Case Study: A Two-Helix Minibinder on an HTH hxlR-Type Domain Protein

The target was an HTH hxlR-type domain-containing protein from the Bacteroidota/Chlorobiota group. Domains of this family are typically found in bacterial transcription regulators that bind DNA.

Target sequence: MVTTQKKKNTGNPYNCPLTAAVDKIGGRWKPIILFYLSNGKKRFGKLAAIVPMISKKVLSQQLKELADDGLIVRNQFDEVPLRVEYSLTDFGKSVLPILDKICEWGKQFVDSNLSVQDMG

The binder was a 64-residue minibinder with two helices joined by a loop.

Starting design: SEEERKKKIEELEKKRKKAEKNAKEVYEMILELFRKYPNAGEGAREWLLKLYEKMPEITKKALQ

Every structure and every outcome described here was computed by a model; none was measured in an experiment.

In the starting design, helix 1 of the binder lay along a largely helical stretch of the target. Binder L33 and I30 met target I98, M29 and E25 met target K101, and N22 and A23 met target W105. In the loop, binder Y37 reached target D90, F91 and S94. Helix 2 placed W47 and L51 over an apolar patch that included target V22 and I25, while its far end, T59, A62 and L63, rested on target F109. Below, "the parent sequence" means the best design so far, and each new design was compared with it.

1. The first design combined A23->E and L48->I. In the parent sequence, A23 in helix 1 sat against target W105, and L48 in helix 2 sat against target V95. The affinity of the double variant was predicted to come out far behind, so the parent sequence stayed. The model settled on no reliable placement for either new side chain. One plausible reason is that a charged glutamate suited the aromatic surface of W105 poorly, though the pairing leaves the share of L48->I unknown.

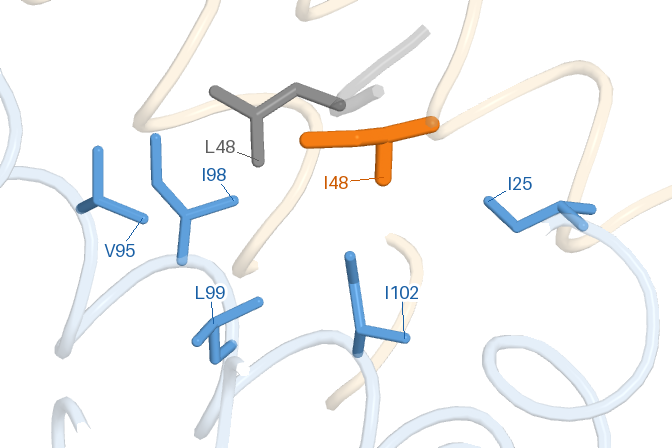
Close-up of L48->I, with the variant laid onto the earlier design's pose: old side chain gray, new one orange, and target residues I25, V95, I98, L99 and I102 blue. Dashes in these pictures mark polar contacts in a single prediction; some don't hold up in repeat predictions, and the text doesn't count them.

2. The next design carried N22->Y and L48->F. N22 in helix 1 had touched target W105 and hydrogen-bonded to target Q108; L48 had touched target V95. Against the parent sequence, the pair was predicted to leave a poorer binder, and it was not carried forward. Y22 spread over target K101, E104, W105 and Q108, and F48 over V95, I98 and L99. Yet binder E25 lost its packing on K101, and A44 lost L71. The larger side chains may have gained surface at their neighbors' expense.

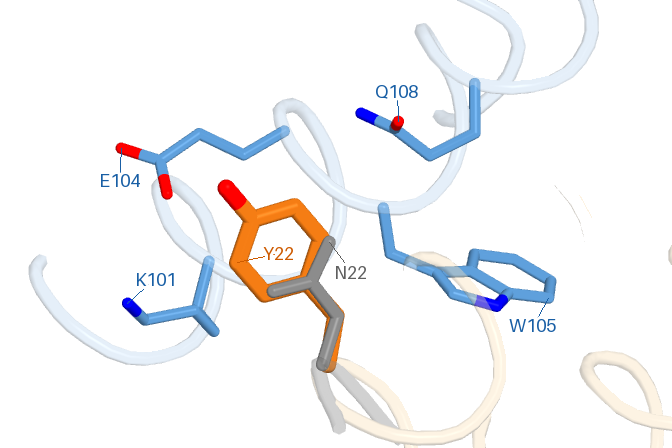
Close-up of N22->Y with target residues K101, E104, W105 and Q108.

3. Here Y52->I and A62->L were introduced, both in helix 2. Y52 had packed against target W105, and A62 against target F109. Adding the two substitutions should have made binding weaker, according to the prediction, and the parent sequence was kept. I52 now met target I102 instead of W105, while L62 still met F109. The loss of an aromatic partner for W105 is a possible reason, but the two changes were not separated.

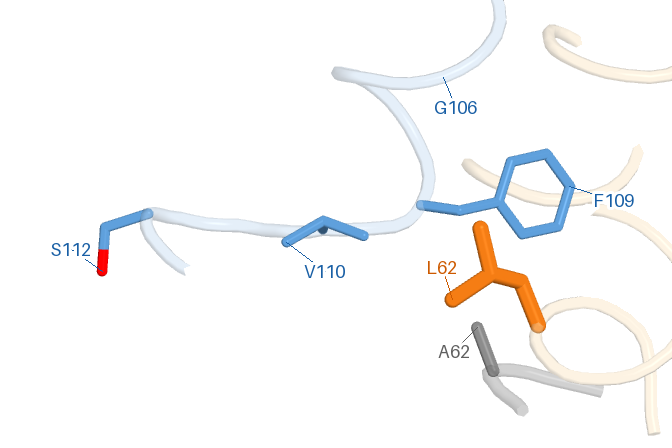
Close-up of A62->L with target residues G106, F109, V110 and S112.

4. This design paired Y37->H in the loop with G43->K at the start of helix 2. Y37 had packed on target D90 and F91, with side-chain hydrogen bonds to S94 and to the backbone of D90. G43 had only grazed target D69. In comparison to the parent sequence, the modelled binder showed a loss of affinity for the target, and both substitutions were dropped. H37 kept its packing and the S94 bond but not the one to the D90 backbone, which may have contributed. K43 still only grazed D69. Farther away, N22 lost its hydrogen bond to Q108 and Y52 its contact with W105.

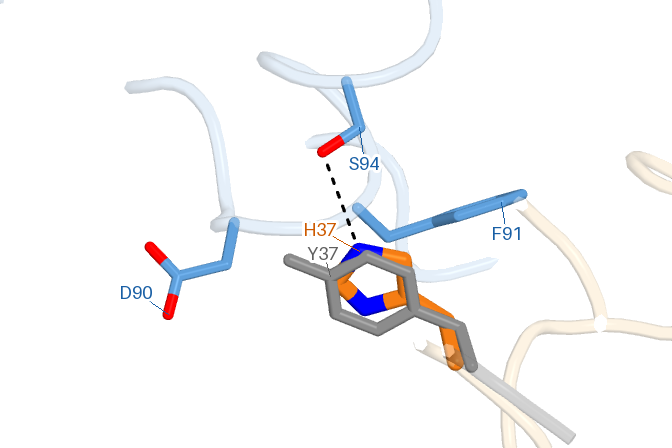
Close-up of Y37->H with target residues D90, F91 and S94.

5. K18->E in helix 1 and K50->F in helix 2 came next. K18 had made only marginal contact with target Q108, and K50 had lain against target I25. Per the model, the pair probably lowered affinity for the target, so the parent sequence remained. E18 was as marginal as before, and F50 covered target K24 as well as I25. Nearby, binder W47 gained L34 and L71 but gave up its side-chain hydrogen bond to the backbone of G26, and L51 lost I25. The phenylalanine's added contact perhaps came at the cost of this surrounding packing.

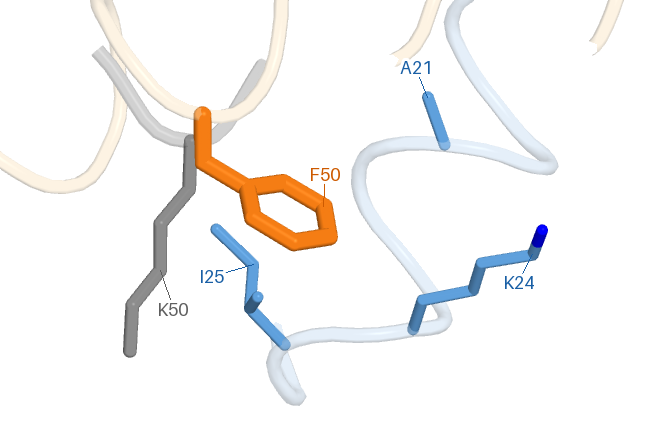
Close-up of K50->F with target residues A21, K24 and I25.

6. The substitutions L48->A and K61->D were both in helix 2. L48 had packed on target V95; K61 had no lasting contact with the target. Computationally, this binder bound unfavorably compared with the parent sequence, which was retained. A48 no longer held a steady contact, and D61 made none. The whole binder shifted: N22 lost its hydrogen bond to Q108, A23 its contact with W105, and Y37 its bond to the D90 backbone. Alanine was probably too small to fill the place of L48.

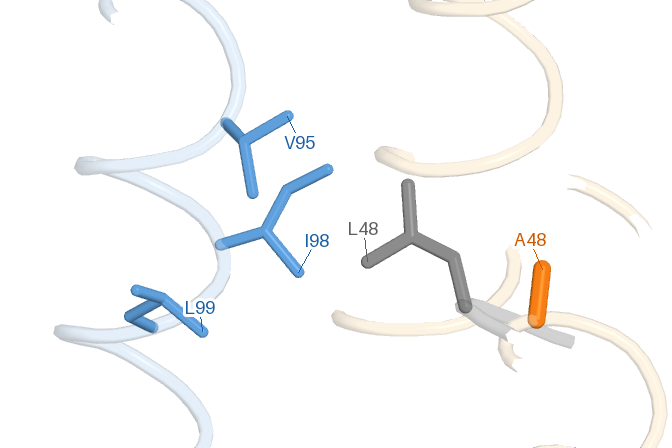
Close-up of L48->A with target residues V95, I98 and L99.

7. A23->M in helix 1 was combined with A40->F in the loop. A23 had rested on target W105, and A40 on target F91. The affinity of this variant was predicted to come out behind that of the parent sequence, and neither substitution was kept. M23 still met W105 and F40 still met F91, so the listed contacts do not explain the result.

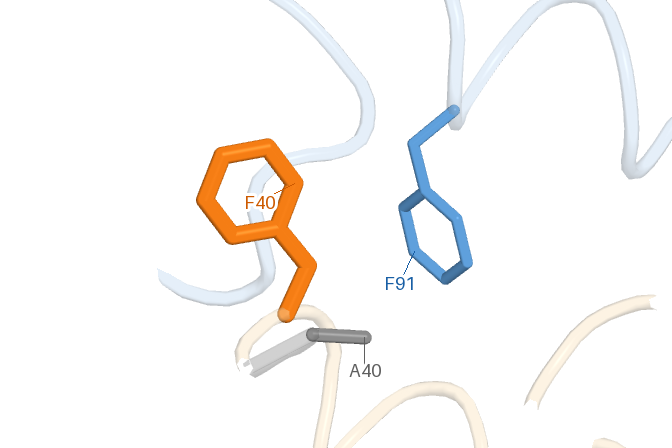
Close-up of A40->F with target residue F91.

8. This design held K15->Y in helix 1 and Y52->H in helix 2. K15 had brushed target Q108, F109, D111 and S112, and Y52 had packed on target W105. Against the parent sequence, the pair was predicted to leave a much poorer binder, and the parent sequence stood. Neither Y15 nor H52 kept a steady contact, and the pose moved, costing N22 its bond to Q108 and A23 its contact with W105. Losing a positive charge near D111 may have mattered, although K15 had touched that residue only lightly.

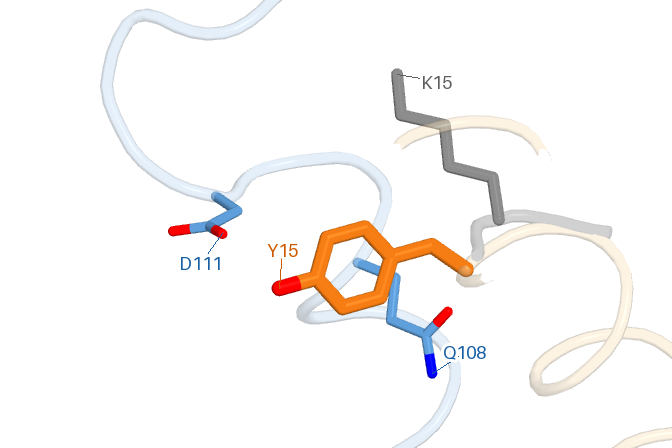
Close-up of K15->Y, with the old binder laid onto the new pose and target residues Q108 and D111.

9. Two substitutions near the end of helix 2 followed, K61->E and L63->V. K61 had no steady partner on the target, whereas L63 had packed on target F109. Adding them should have made binding no different, by the model's estimate, and the parent sequence was left unchanged. E61 formed a salt bridge with target K24, but V63 left F109 for N113 and Q117. The new charge pairing may have offset the lost apolar contact.

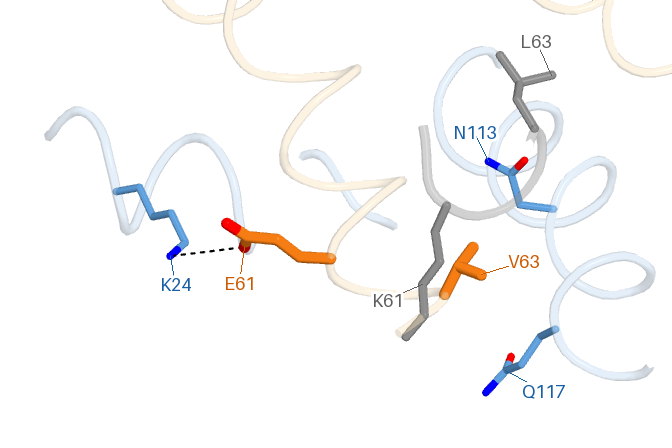
Close-up of L63->V and K61->E, with the old binder laid onto the new pose and target residues K24, N113 and Q117.

10. A19->L in helix 1 was tried with G41->M in the loop. A19 had packed on target F109, while G41 had barely reached target D69. In comparison to the parent sequence, the binder showed a large predicted loss of affinity for the target, and it was set aside. No dependable placement emerged for L19 or M41. The space beside A19 may have been too tight for leucine, but the pairing leaves this open.

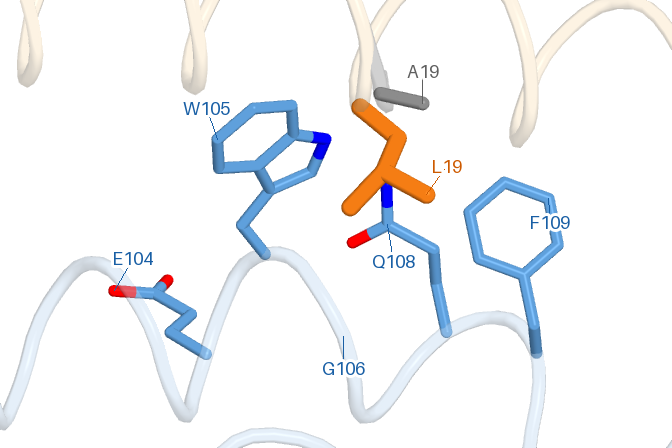
Close-up of A19->L, with the variant laid onto the earlier design's pose and target residues E104, W105, G106, Q108 and F109.

11. G43->D and L51->I both fell in helix 2. G43 had lain at the edge of target D69; L51 had packed among target L18, A21, V22, I25 and I102. Per the model, the pair probably lowered affinity for the target by a wide margin, and the parent sequence was kept. Neither new residue had a trustworthy pose. D43 would have brought a negative charge near the like-charged D69, a plausible penalty, though L51->I could also have been responsible.

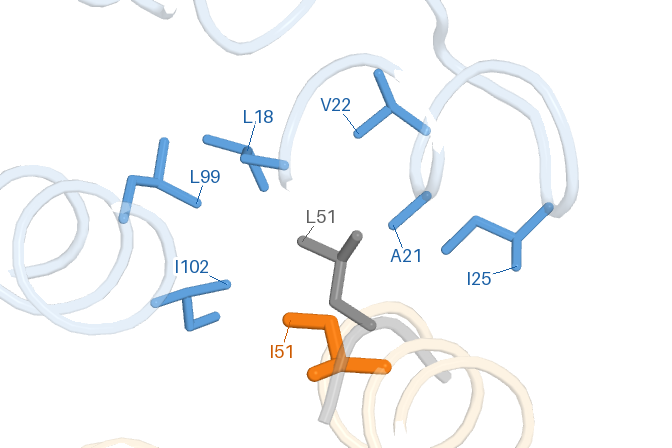
Close-up of L51->I, with the variant laid onto the earlier design's pose and target residues L18, A21, V22, I25, L99 and I102.

12. M29->A in helix 1 was joined with L63->F in helix 2. M29 had packed on target P97, I98 and K101, and L63 on target F109. Computationally, this binder bound favorably compared with the parent sequence, so both substitutions were carried forward. A29 kept I98 and K101, and F63 covered Q108 as well as F109. The pose shifted: N22 exchanged its bond to Q108 for a side-chain hydrogen bond to the backbone of E104, and K8 gained M119. An aromatic ring facing F109 may have helped, but the two changes cannot be credited separately.

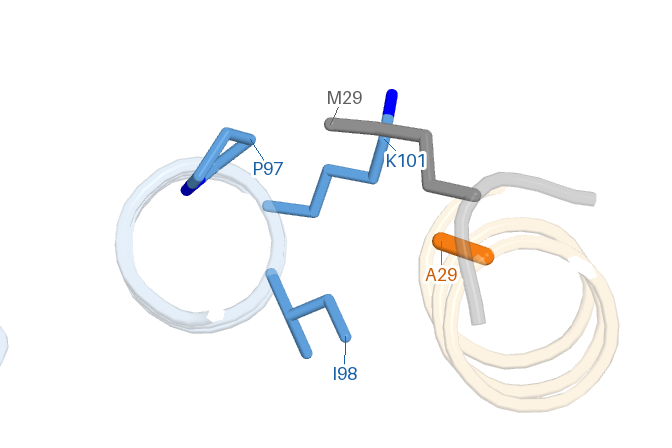
Close-up of M29->A with target residues P97, I98 and K101.

13. On this new parent sequence came K15->R in helix 1 and G41->P in the loop. K15 had brushed target Q108 and V110, and G41 had no steady contact. The affinity of the variant was predicted to come out ahead, and it became the next parent sequence. The R15 side chain hydrogen-bonded to the backbone of Q108, and P41 packed on D69. The new hydrogen bond is a reasonable partial explanation, with the share of P41 unresolved.

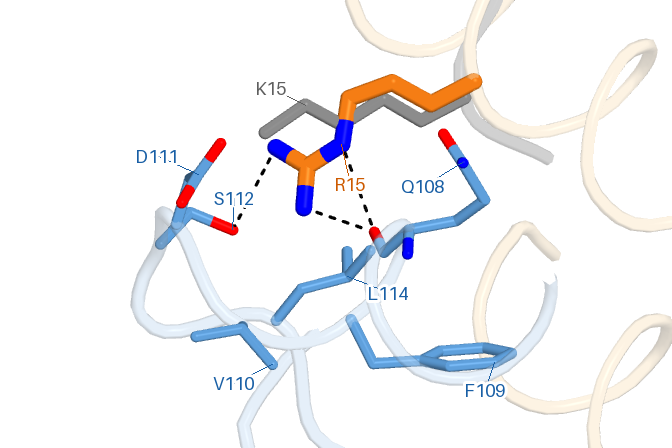
Close-up of K15->R with target residues Q108, F109, V110, D111, S112 and L114.

14. N22->I in helix 1 and I58->Y in helix 2 were then combined. N22 had packed on target E104 and W105, with its side chain bonded to the backbone of E104; I58 had packed on target K24, I25, W105 and F109. Against the parent sequence, the pair was predicted to leave a better binder, and both substitutions were retained. I22 touched K101, E104, W105 and Q108, and Y58 kept K24, W105 and F109. Binder E25 also regained its salt bridge with K101. The aromatic Y58 may have suited W105 and F109, but the pair was not split.

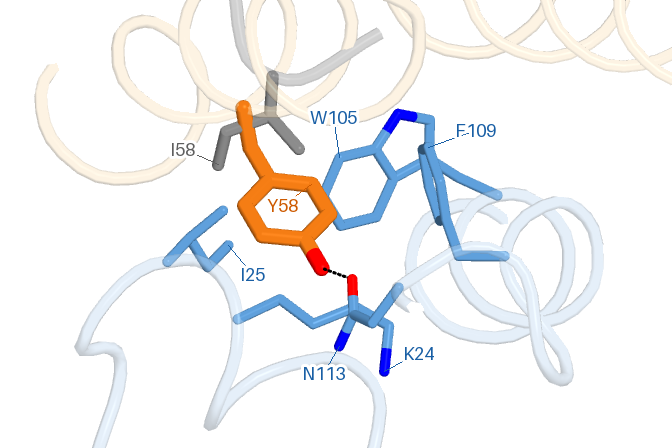
Close-up of I58->Y with target residues K24, I25, W105, F109 and N113.

15. I30->Q and L33->F altered the middle of helix 1. I30 had packed on target I98, and L33 on target F91, S94 and I98. Adding them should have made binding much weaker, by prediction, and the parent sequence was unchanged. Neither side chain could be placed with confidence. A polar glutamine against apolar I98 is a likely liability, though L33->F may have contributed.

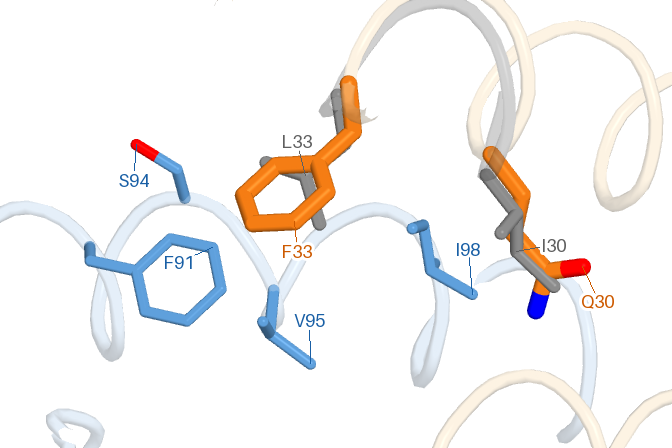
Close-up of L33->F and I30->Q, with the variant laid onto the earlier design's pose and target residues F91, S94, V95 and I98.

16. K18->S in helix 1 was paired with T59->W in helix 2. K18 had packed on target Q108, and T59 had hydrogen-bonded to target W105. In comparison to the parent sequence, the modelled binder showed a large loss of affinity for the target, and neither substitution was kept. No reliable pose was found for S18 or W59. Tryptophan's bulk may have been too great for the site of T59.

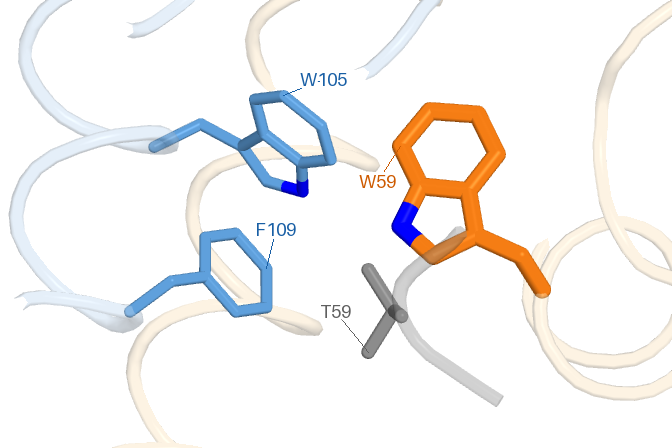
Close-up of T59->W, with the variant laid onto the earlier design's pose and target residues W105 and F109.

The best design overall was therefore the one that added N22->I and I58->Y to M29->A, L63->F, K15->R and G41->P. It was predicted to bind far better than the starting design, with a confidently modelled interface.

Final design: SEEERKKKIEELEKRRKKAEKIAKEVYEAILELFRKYPNAPEGAREWLLKLYEKMPEYTKKAFQ

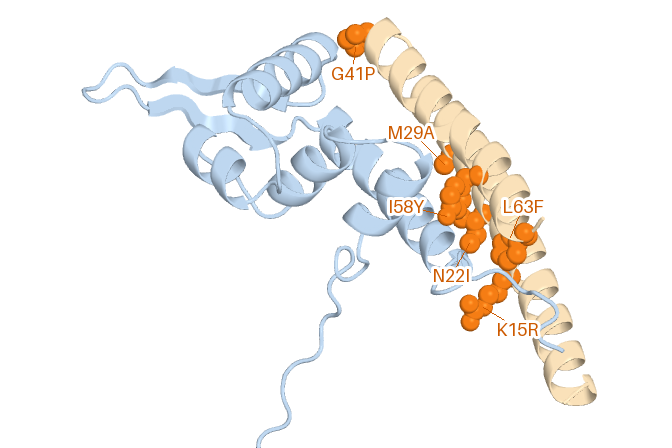
The whole final complex, with the target pale blue, the binder pale orange, and the side chains that differ from the start shown as orange spheres.

What this target wants from a binder, as far as the predictions go, is a mostly apolar face with a few well-placed polar contacts. In helix 1, they favor I30 and L33 against target I98 and F91, and E25 paired with target K101. Position 22 accepted isoleucine in a better design, while tyrosine appeared in a poorer one despite touching the same target residues, so contacts alone do not settle that choice. Arginine at position 15 looks preferable to tyrosine. Alanine is the safer choice at positions 19 and 23, where every larger side chain tried came in a poorer design.

In the loop, Y37 is worth keeping for target F91 and S94, and proline at 41 is favored over methionine. In helix 2, the predictions favor leucine at 48, since isoleucine, phenylalanine and alanine all came in poorer designs, and leucine at 51. Aromatic residues at 58 and 63 appear to suit the surface around target W105 and F109, but T59 is better left small. What to avoid is charge or added bulk beside W105 at position 23, and a polar residue facing I98. Because every design changed two positions at once, each of these preferences remains tentative.